# Nanobody design review: a 2Fe-2S ferredoxin-type target

The target is a 2Fe-2S ferredoxin-type domain-containing protein.

Target sequence: MPTVVFHKDGQTHTGVVPDNANLVVRAGIRQFPFPHLRYECGMGKCAKCACRVLSGAEHLPPVNWKEKKQLGERIDAGYRLACQLWLDHDIELAQDVEAAAPREVVAAAEQR

Starting nanobody, numbered sequentially rather than by an antibody scheme: QLQLVESGGGLVQAGGSLRLSCTASGRSLTMGWFRQGPGKEREFVASILWSVGSTYYADSVKGRFTISRDNAKNTLYLQMNSLKSEDTAVYYCAKLTRSPRPGRRVSVSDADVWGKGTRVTVSS

The two are predicted to dock like this:
Amino acid sequence: MPTVVFHKDGQTHTGVVPDNANLVVRAGIRQFPFPHLRYECGMGKCAKCACRVLSGAEHLPPVNWKEKKQLGERIDAGYRLACQLWLDHDIELAQDVEAAAPREVVAAAEQR
Amino acid sequence: QLQLVESGGGLVQAGGSLRLSCTASGRSLTMGWFRQGPGKEREFVASILWSVGSTYYADSVKGRFTISRDNAKNTLYLQMNSLKSEDTAVYYCAKLTRSPRPGRRVSVSDADVWGKGTRVTVSS
């Protein structure tokens, strides 16, 4: 069961989720990360569930076309749509946080 | 790619103390220590959830070893106290892909990046 660390509005929320969990689906049934995760459509048709992946991005599938459409250049800064992610490894996410901790994805991107 | 470099190993007498360091080229959510004694399989020692500081220990080291980190230096530590001859091993720094939990056996397959190791020898 993956551990999820979720930073929101200067606070840190930690929870354990079932294997293959979707955080937007869980929020929709009032389970962690409810009520802190912002989302709307749940189907990749908006960007309301956008989160910056601080750790664990290397275990996620490639960015899909819905994410490319909704996130644009934010993909290069490590953003993903939470509604498009089915988790089987530990992950650290941030929503609406400017002072997020340093991450491996940022270091790799800076080397391009 | 994340790179891990351990240091601090050496010869120490039983009952003594030693502190291991692991300098990382970047960060990961879950970091930890494993060890491999002579003729034994590599085994879990301790882990830390980097951003929040939560720790988990193998039963064999609980109360004697303390894992910690220095966020500014990207450095993981293992403080080893009350050392025993059975603590003799090569100690490895590792990045874990899943955090340990009570009732879940931690294995080498839960780590995907390893350091080269540092040797600790505990003598009588």
């Amino acid at each position: 069961m993956p551990t999820v660390v979720f930073h929101k509005d200067g606070q840190t929320h930690t929870g354990v989720v079932p294997d293959n969990a979707n955080l937007v689906v869980r929020a929709g049934i009032r389970q962690f990360p409810f009520p802190h995760l912002r989302y709307e459509c749940g189907m990749g048709k908006c960007a309301k569930c956008a989160c910056r992946v601080l750790s664990g991005a290397e275990h996620l599938p490639p960015v899909n076309w819905k994410e490319k459409k909704q996130l644009g250049e934010r993909i290069d800064a490590g953003y993903r749509l939470a509604c498009q992610l089915w988790l089987d490894h530990d992950i650290e996410l941030a929503q609406d946080v400017e002072a997020a901790a340093p991450r491996e994805v940022v270091a790799a991107a800076e080397q391009r | 790619q994340l790179q891990l470099v351990e240091s601090g190993g050496g010869l120490v007498q039983a009952g003594g103390s030693l502190r291991l360091s692991c300098t990382a080229s970047g960060r990961s959510l879950t970091m930890g220590w494993f060890r491999q004694g002579p003729g034994k399989e590599r085994e879990f020692v301790a882990s830390i959830l980097w951003s929040v500081g939560s720790t988990y220990y193998a039963d064999s080291v609980k109360g004697r070893f303390t894992i910690s980190r220095d966020n500014a230096k990207n450095t993981l530590y293992l403080q080893m106290n009350s050392l025993k001859s059975e603590d003799t091993a090569v100690y490895y720094c590792a990045k874990l892909t899943r955090s340990p939990r009570p009732g879940r056996r931690v294995s080498v397959s839960d780590a995907d990046v390893w350091g080269k190791g540092t040797r600790v020898t505990v003598s009588s």

All structures and binding effects described here are computed predictions, and none is an experimental measurement.

## Trial 1: S99H

The binder's S99 hydrogen-bonds to target D90 through both its backbone and its side chain. Swapping it for histidine is predicted to be tolerated, with no clear change, and the starting design remains the running best.

H99 keeps only the backbone bond, and binder T97 loses its contact with target H59. The serine hydroxyl therefore seems dispensable in this design.

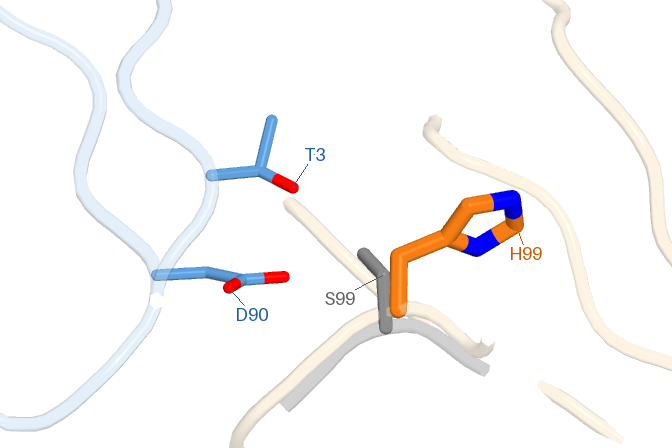
S99H beside target T3 and D90, with the old side chain in gray, the new one in orange and target residues in blue. In every panel, a dashed line is a polar contact in that particular model; the text follows the consensus of the predictions, so the two can differ.

## Trial 2: V52L

This swap lengthens binder V52, which only grazes V5, T12 and T14 on the target. Computed binding goes down, so valine stays.

The variant cannot be placed reliably on the target. One possibility is that leucine needs more room than this strand surface offers.

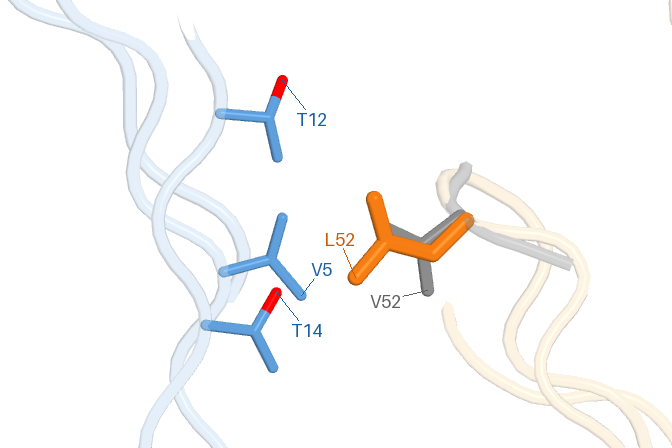
V52L laid onto the earlier design's pose, with target V5, T12 and T14.

## Trial 3: T97R

Binder T97 rests against target H59 and H89 and shares a backbone-to-backbone hydrogen bond with D90. Arginine in its place is predicted to be advantageous, and T97R enters the running best.

R97 retains the backbone bond and the H59 contact but adds no partner, so the contacts alone do not explain the gain. Its positive charge may suit a region that includes the target's acidic E58, D88 and D90.

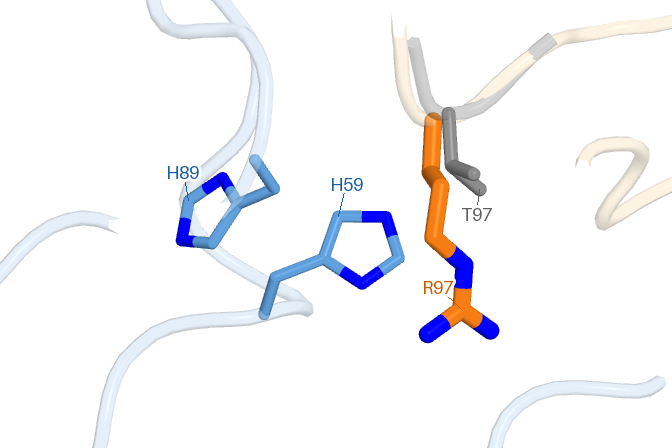
T97R with target H59 and H89.

## Trial 4: R97S

Serine replaces the binder's new R97, which lies against target H59 and bonds to the D90 backbone. The result is a predicted loss, and arginine is kept.

S97 preserves the backbone bond and touches H89 instead of H59. Binder L49 and R101 pick up contacts with target V5 and V16, respectively, but these apparently cannot make up for the lost reach or charge.

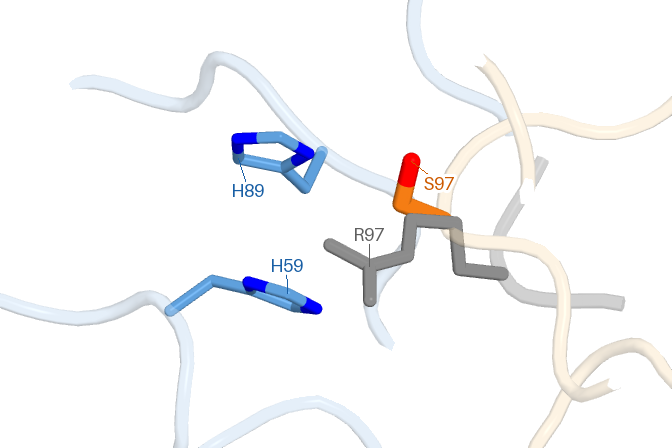
R97S with target H59 and H89.

## Trial 5: R98H

Binder R98, which forms a salt bridge with D19 in a target loop, becomes histidine. Computed binding goes down sharply, and the swap is dropped.

No dependable pose emerges. Histidine is shorter and mostly uncharged at neutral pH, so it probably cannot maintain the bridge.

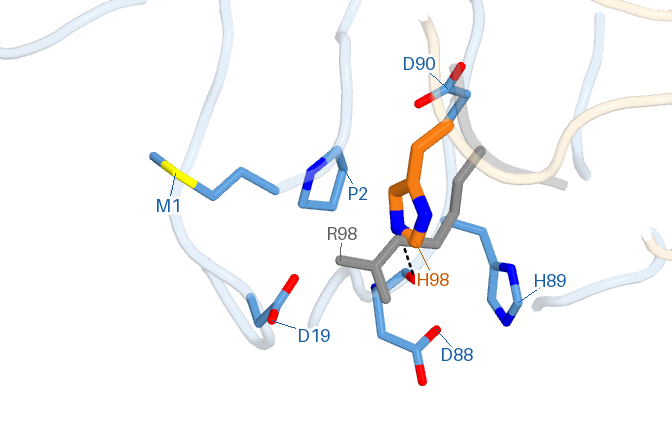
R98H among target residues including D19, D88, H89 and D90.

## Trial 6: R98K

The same binder arginine, paired with target D19, now becomes lysine. This variant is about level by the score, and the running best keeps R98.

K98 forms the D19 bridge and also leans on target H89, while binder L49 gains contact with target V5 and binder R101 with target V16. Together with the histidine result, this suggests that position 98 needs a positive charge on a long side chain, which either lysine or arginine can supply.

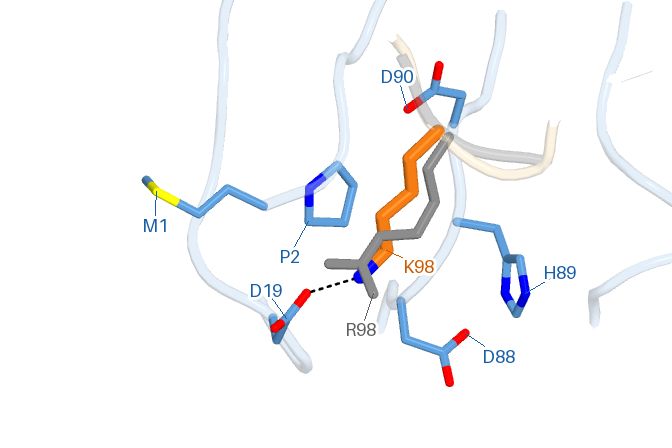
R98K among target residues including D19, D88, H89 and D90.

## Trial 7: R104Y

Tyrosine replaces binder R104, which has no persistent contact with the target. The swap brings a predicted gain and joins T97R in the running best.

Y104 makes no lasting contact either, leaving the result unexplained at the interface. An indirect effect on the shape or charge of the binder's long third loop is possible.

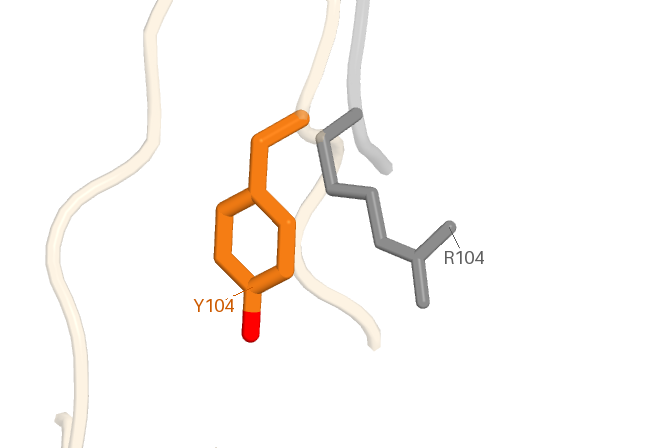
R104Y, with no target residue near enough to be drawn.

## Trial 8: R97T

In the running best, binder R97 now touches and hydrogen-bonds to target H89, alongside its backbone bond to D90. Restoring the original threonine is predicted to be damaging, so R97 stays.

T97 contacts H59 and H89 and keeps the backbone bond, but lacks the hydrogen bond to H89. The pose shifts, and binder R27 gains a hydrogen bond to target S55. Arginine is thus preferred to threonine both with and without Y104, plausibly for its length and charge.

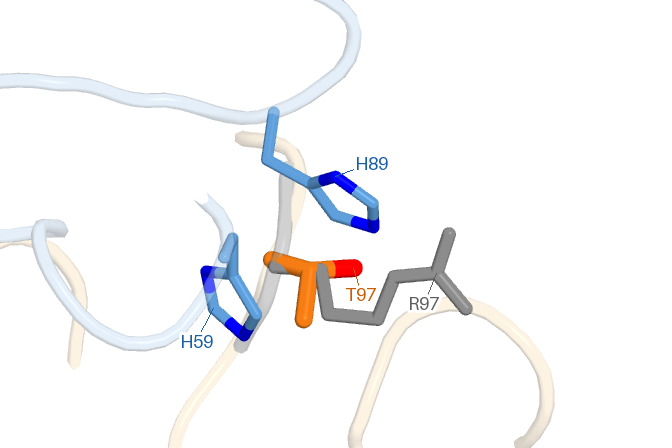
R97T with target H59 and H89.

## Trial 9: R101L

Binder R101 lies against M1, the target's first residue, and is swapped for leucine. The variant is inferior by the score and is set aside.

L101 touches both M1 and V16, and binder D112 no longer sits close to the like-charged target E58. Both changes look helpful, so they do not account for the loss. Arginine's charge or polarity may matter more here than added hydrophobic contact.

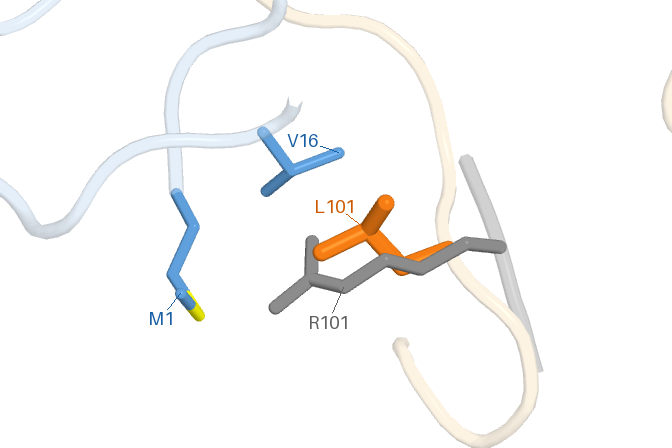
R101L with target M1 and V16.

## Trial 10: L29W

Tryptophan replaces binder L29, which nestles against target V5, D90, I91 and E92. The predicted loss is large, and leucine is retained.

The model finds no trustworthy arrangement for this complex. Leucine sits closely against a surface made mostly of strand residues, where a rigid indole ring probably does not fit.

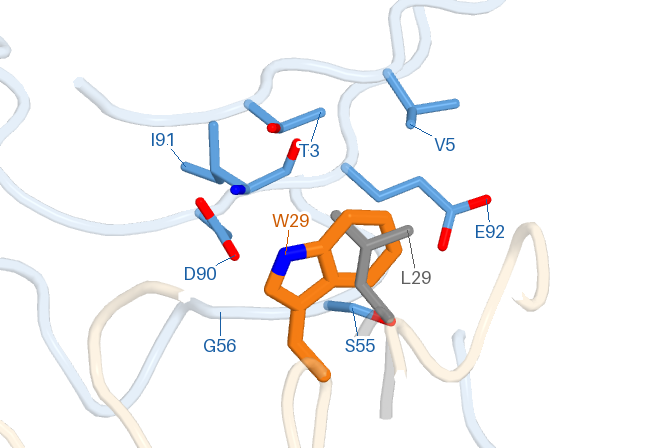
L29W among target residues including V5, D90, I91 and E92.

## Trial 11: R97Y

This swap puts tyrosine in place of binder R97, which contacts and hydrogen-bonds to target H89 and pairs with the D90 backbone. It is predicted to be strongly damaging, and the running best is unchanged.

Y97 keeps the backbone bond and lies against H59 and H89, without the hydrogen bond to H89. Every residue tried here preserves the backbone bond, so the differences likely come from the side chain. Serine, threonine and tyrosine all lack arginine's charge and flexible reach, and tyrosine's bulk may add a further cost.

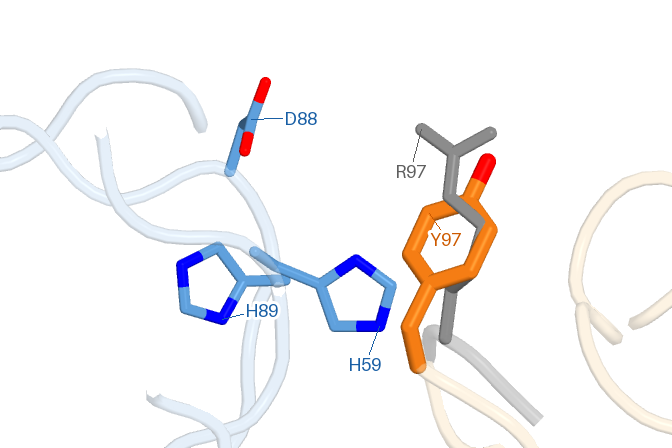
R97Y with target H59, D88 and H89.

## Trial 12: D112T

Binder D112 hydrogen-bonds to target H59 while sitting near the negative charge of E58 in the same helix. With threonine in its place, computed binding goes down, so aspartate stays.

T112 removes the like-charge pairing and still touches H59, but the hydrogen bond is gone. That bond appears to be worth more than relief from the repulsion.

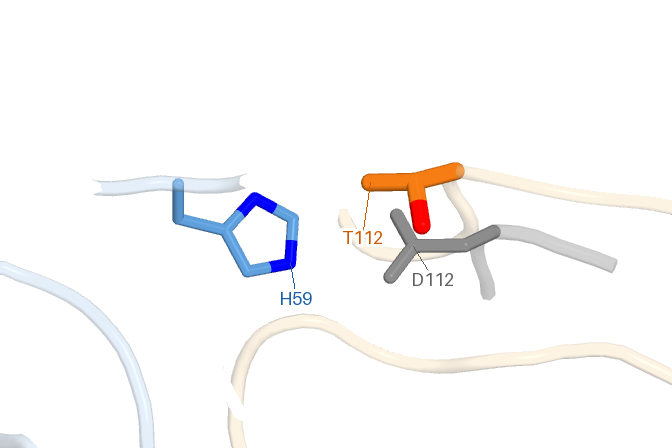
D112T with target H59.

## Trial 13: S99T

Threonine adds a methyl group to binder S99, whose backbone and hydroxyl both bond to target D90. The outcome is a predicted loss, and serine remains.

T99 makes the same bonds, so the contacts offer no explanation. Because the larger histidine is tolerated in trial 1, size alone is an unlikely cause. Branching next to the backbone may strain the loop, though the two swaps are made on different designs.

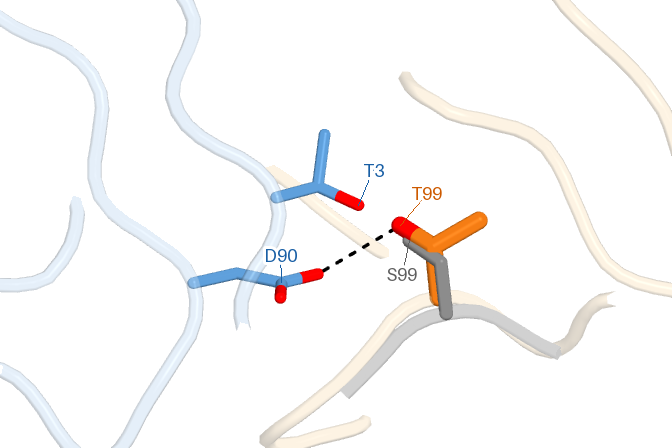
S99T with target T3 and D90.

## Trial 14: L49Y

Binder L49, which rests on T3 in a target strand, becomes tyrosine. The variant is far inferior by the score and is not carried forward.

Its position on the target is too uncertain to assign contacts. The longer ring may crowd the strand or bury its hydroxyl without a partner.

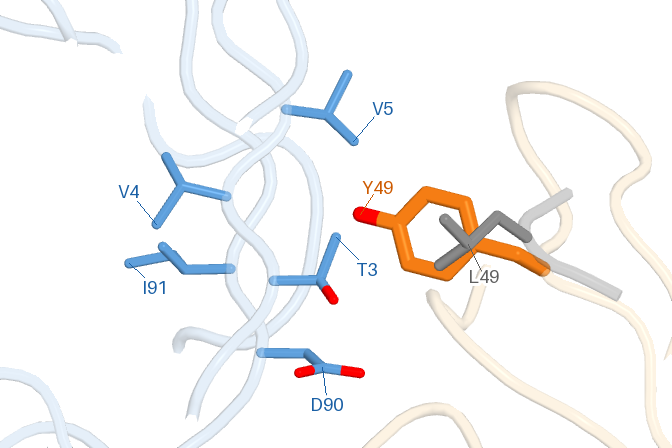
L49Y among target residues including T3, V5, D90 and I91.

## Trial 15: R27Y

Tyrosine replaces binder R27, which lies against another arginine, the target's R103. Computed binding goes up by a wide margin, and R27Y is added to the running best.

Y27 contacts target L54, S55 and E92 in the strands and P102 and V106 in a helix, and hydrogen-bonds to E92. Elsewhere, binder L29 trades its contacts with target D90 and I91 for a backbone hydrogen bond to S55. Binder S51 now touches target V106, and binder R69 forms a salt bridge with target E110.

The ring probably helps by fitting between strands and helix while removing a meeting of two positive charges. This trial cannot separate those effects from the neighboring changes.

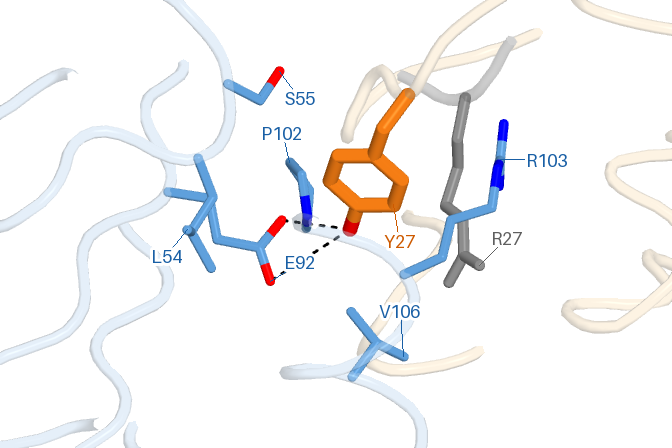
R27Y with target L54, S55, E92, P102, R103 and V106.

## Trial 16: T30K

Binder T30 hydrogen-bonds to target D90 and is swapped for lysine. A large predicted loss follows, and threonine is kept.

The variant has no reliable modelled pose. Although lysine complements aspartate in charge, it is probably too long for a spot where threonine already reaches D90.

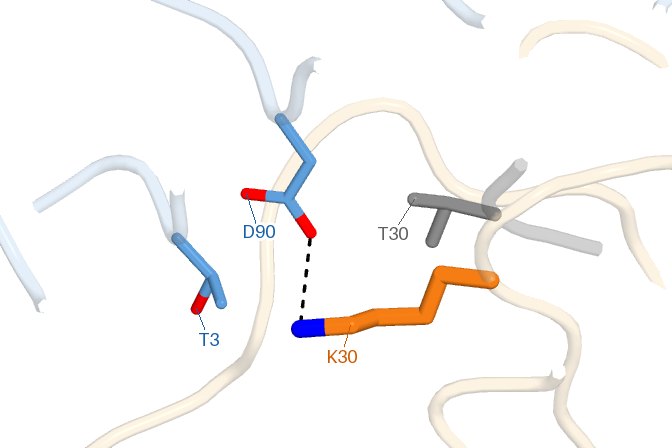
T30K with target T3 and D90.

## The resulting design

The best design overall carries R27Y, T97R and R104Y. It is far superior to the start by the score, and its interface is predicted with confidence.

Final sequence: QLQLVESGGGLVQAGGSLRLSCTASGYSLTMGWFRQGPGKEREFVASILWSVGSTYYADSVKGRFTISRDNAKNTLYLQMNSLKSEDTAVYYCAKLRRSPRPGYRVSVSDADVWGKGTRVTVSS

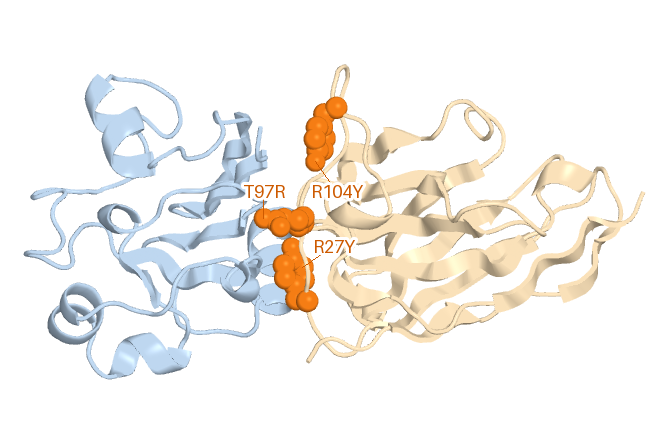
The whole final complex, with the target in pale blue, the binder in pale orange and the side chains changed by R27Y, T97R and R104Y as orange spheres.

## What this target wants from a binder

The predictions favor a binder that holds target D90 with hydrogen bonds from T30, S99 and the backbone of residue 97, and that spans the target's strands and the helix bearing P102 and V106 with tyrosine at 27. Binder S51, R69, N71 and N74 also engage that helix, and binder K95 pairs with target E58, but no swap tests these positions.

In the binder's third loop, the predictions favor long, positive side chains: arginine at 97 and 101, and arginine or lysine at 98 to reach target D19. Position 104 is an exception, preferring tyrosine to arginine without steady target contact. Binder D112 appears worth keeping for its bond to target H59, despite the nearby E58.

The predictions disfavor enlarging binder L29, L49 and V52 along the target's strands, especially with aromatic rings at 29 and 49. They also disfavor lysine at 30, threonine at 99, and the neutral replacements tried at 97, 98 and 101. Extra contacts alone are a poor guide, since several variants gain them while computed binding goes down.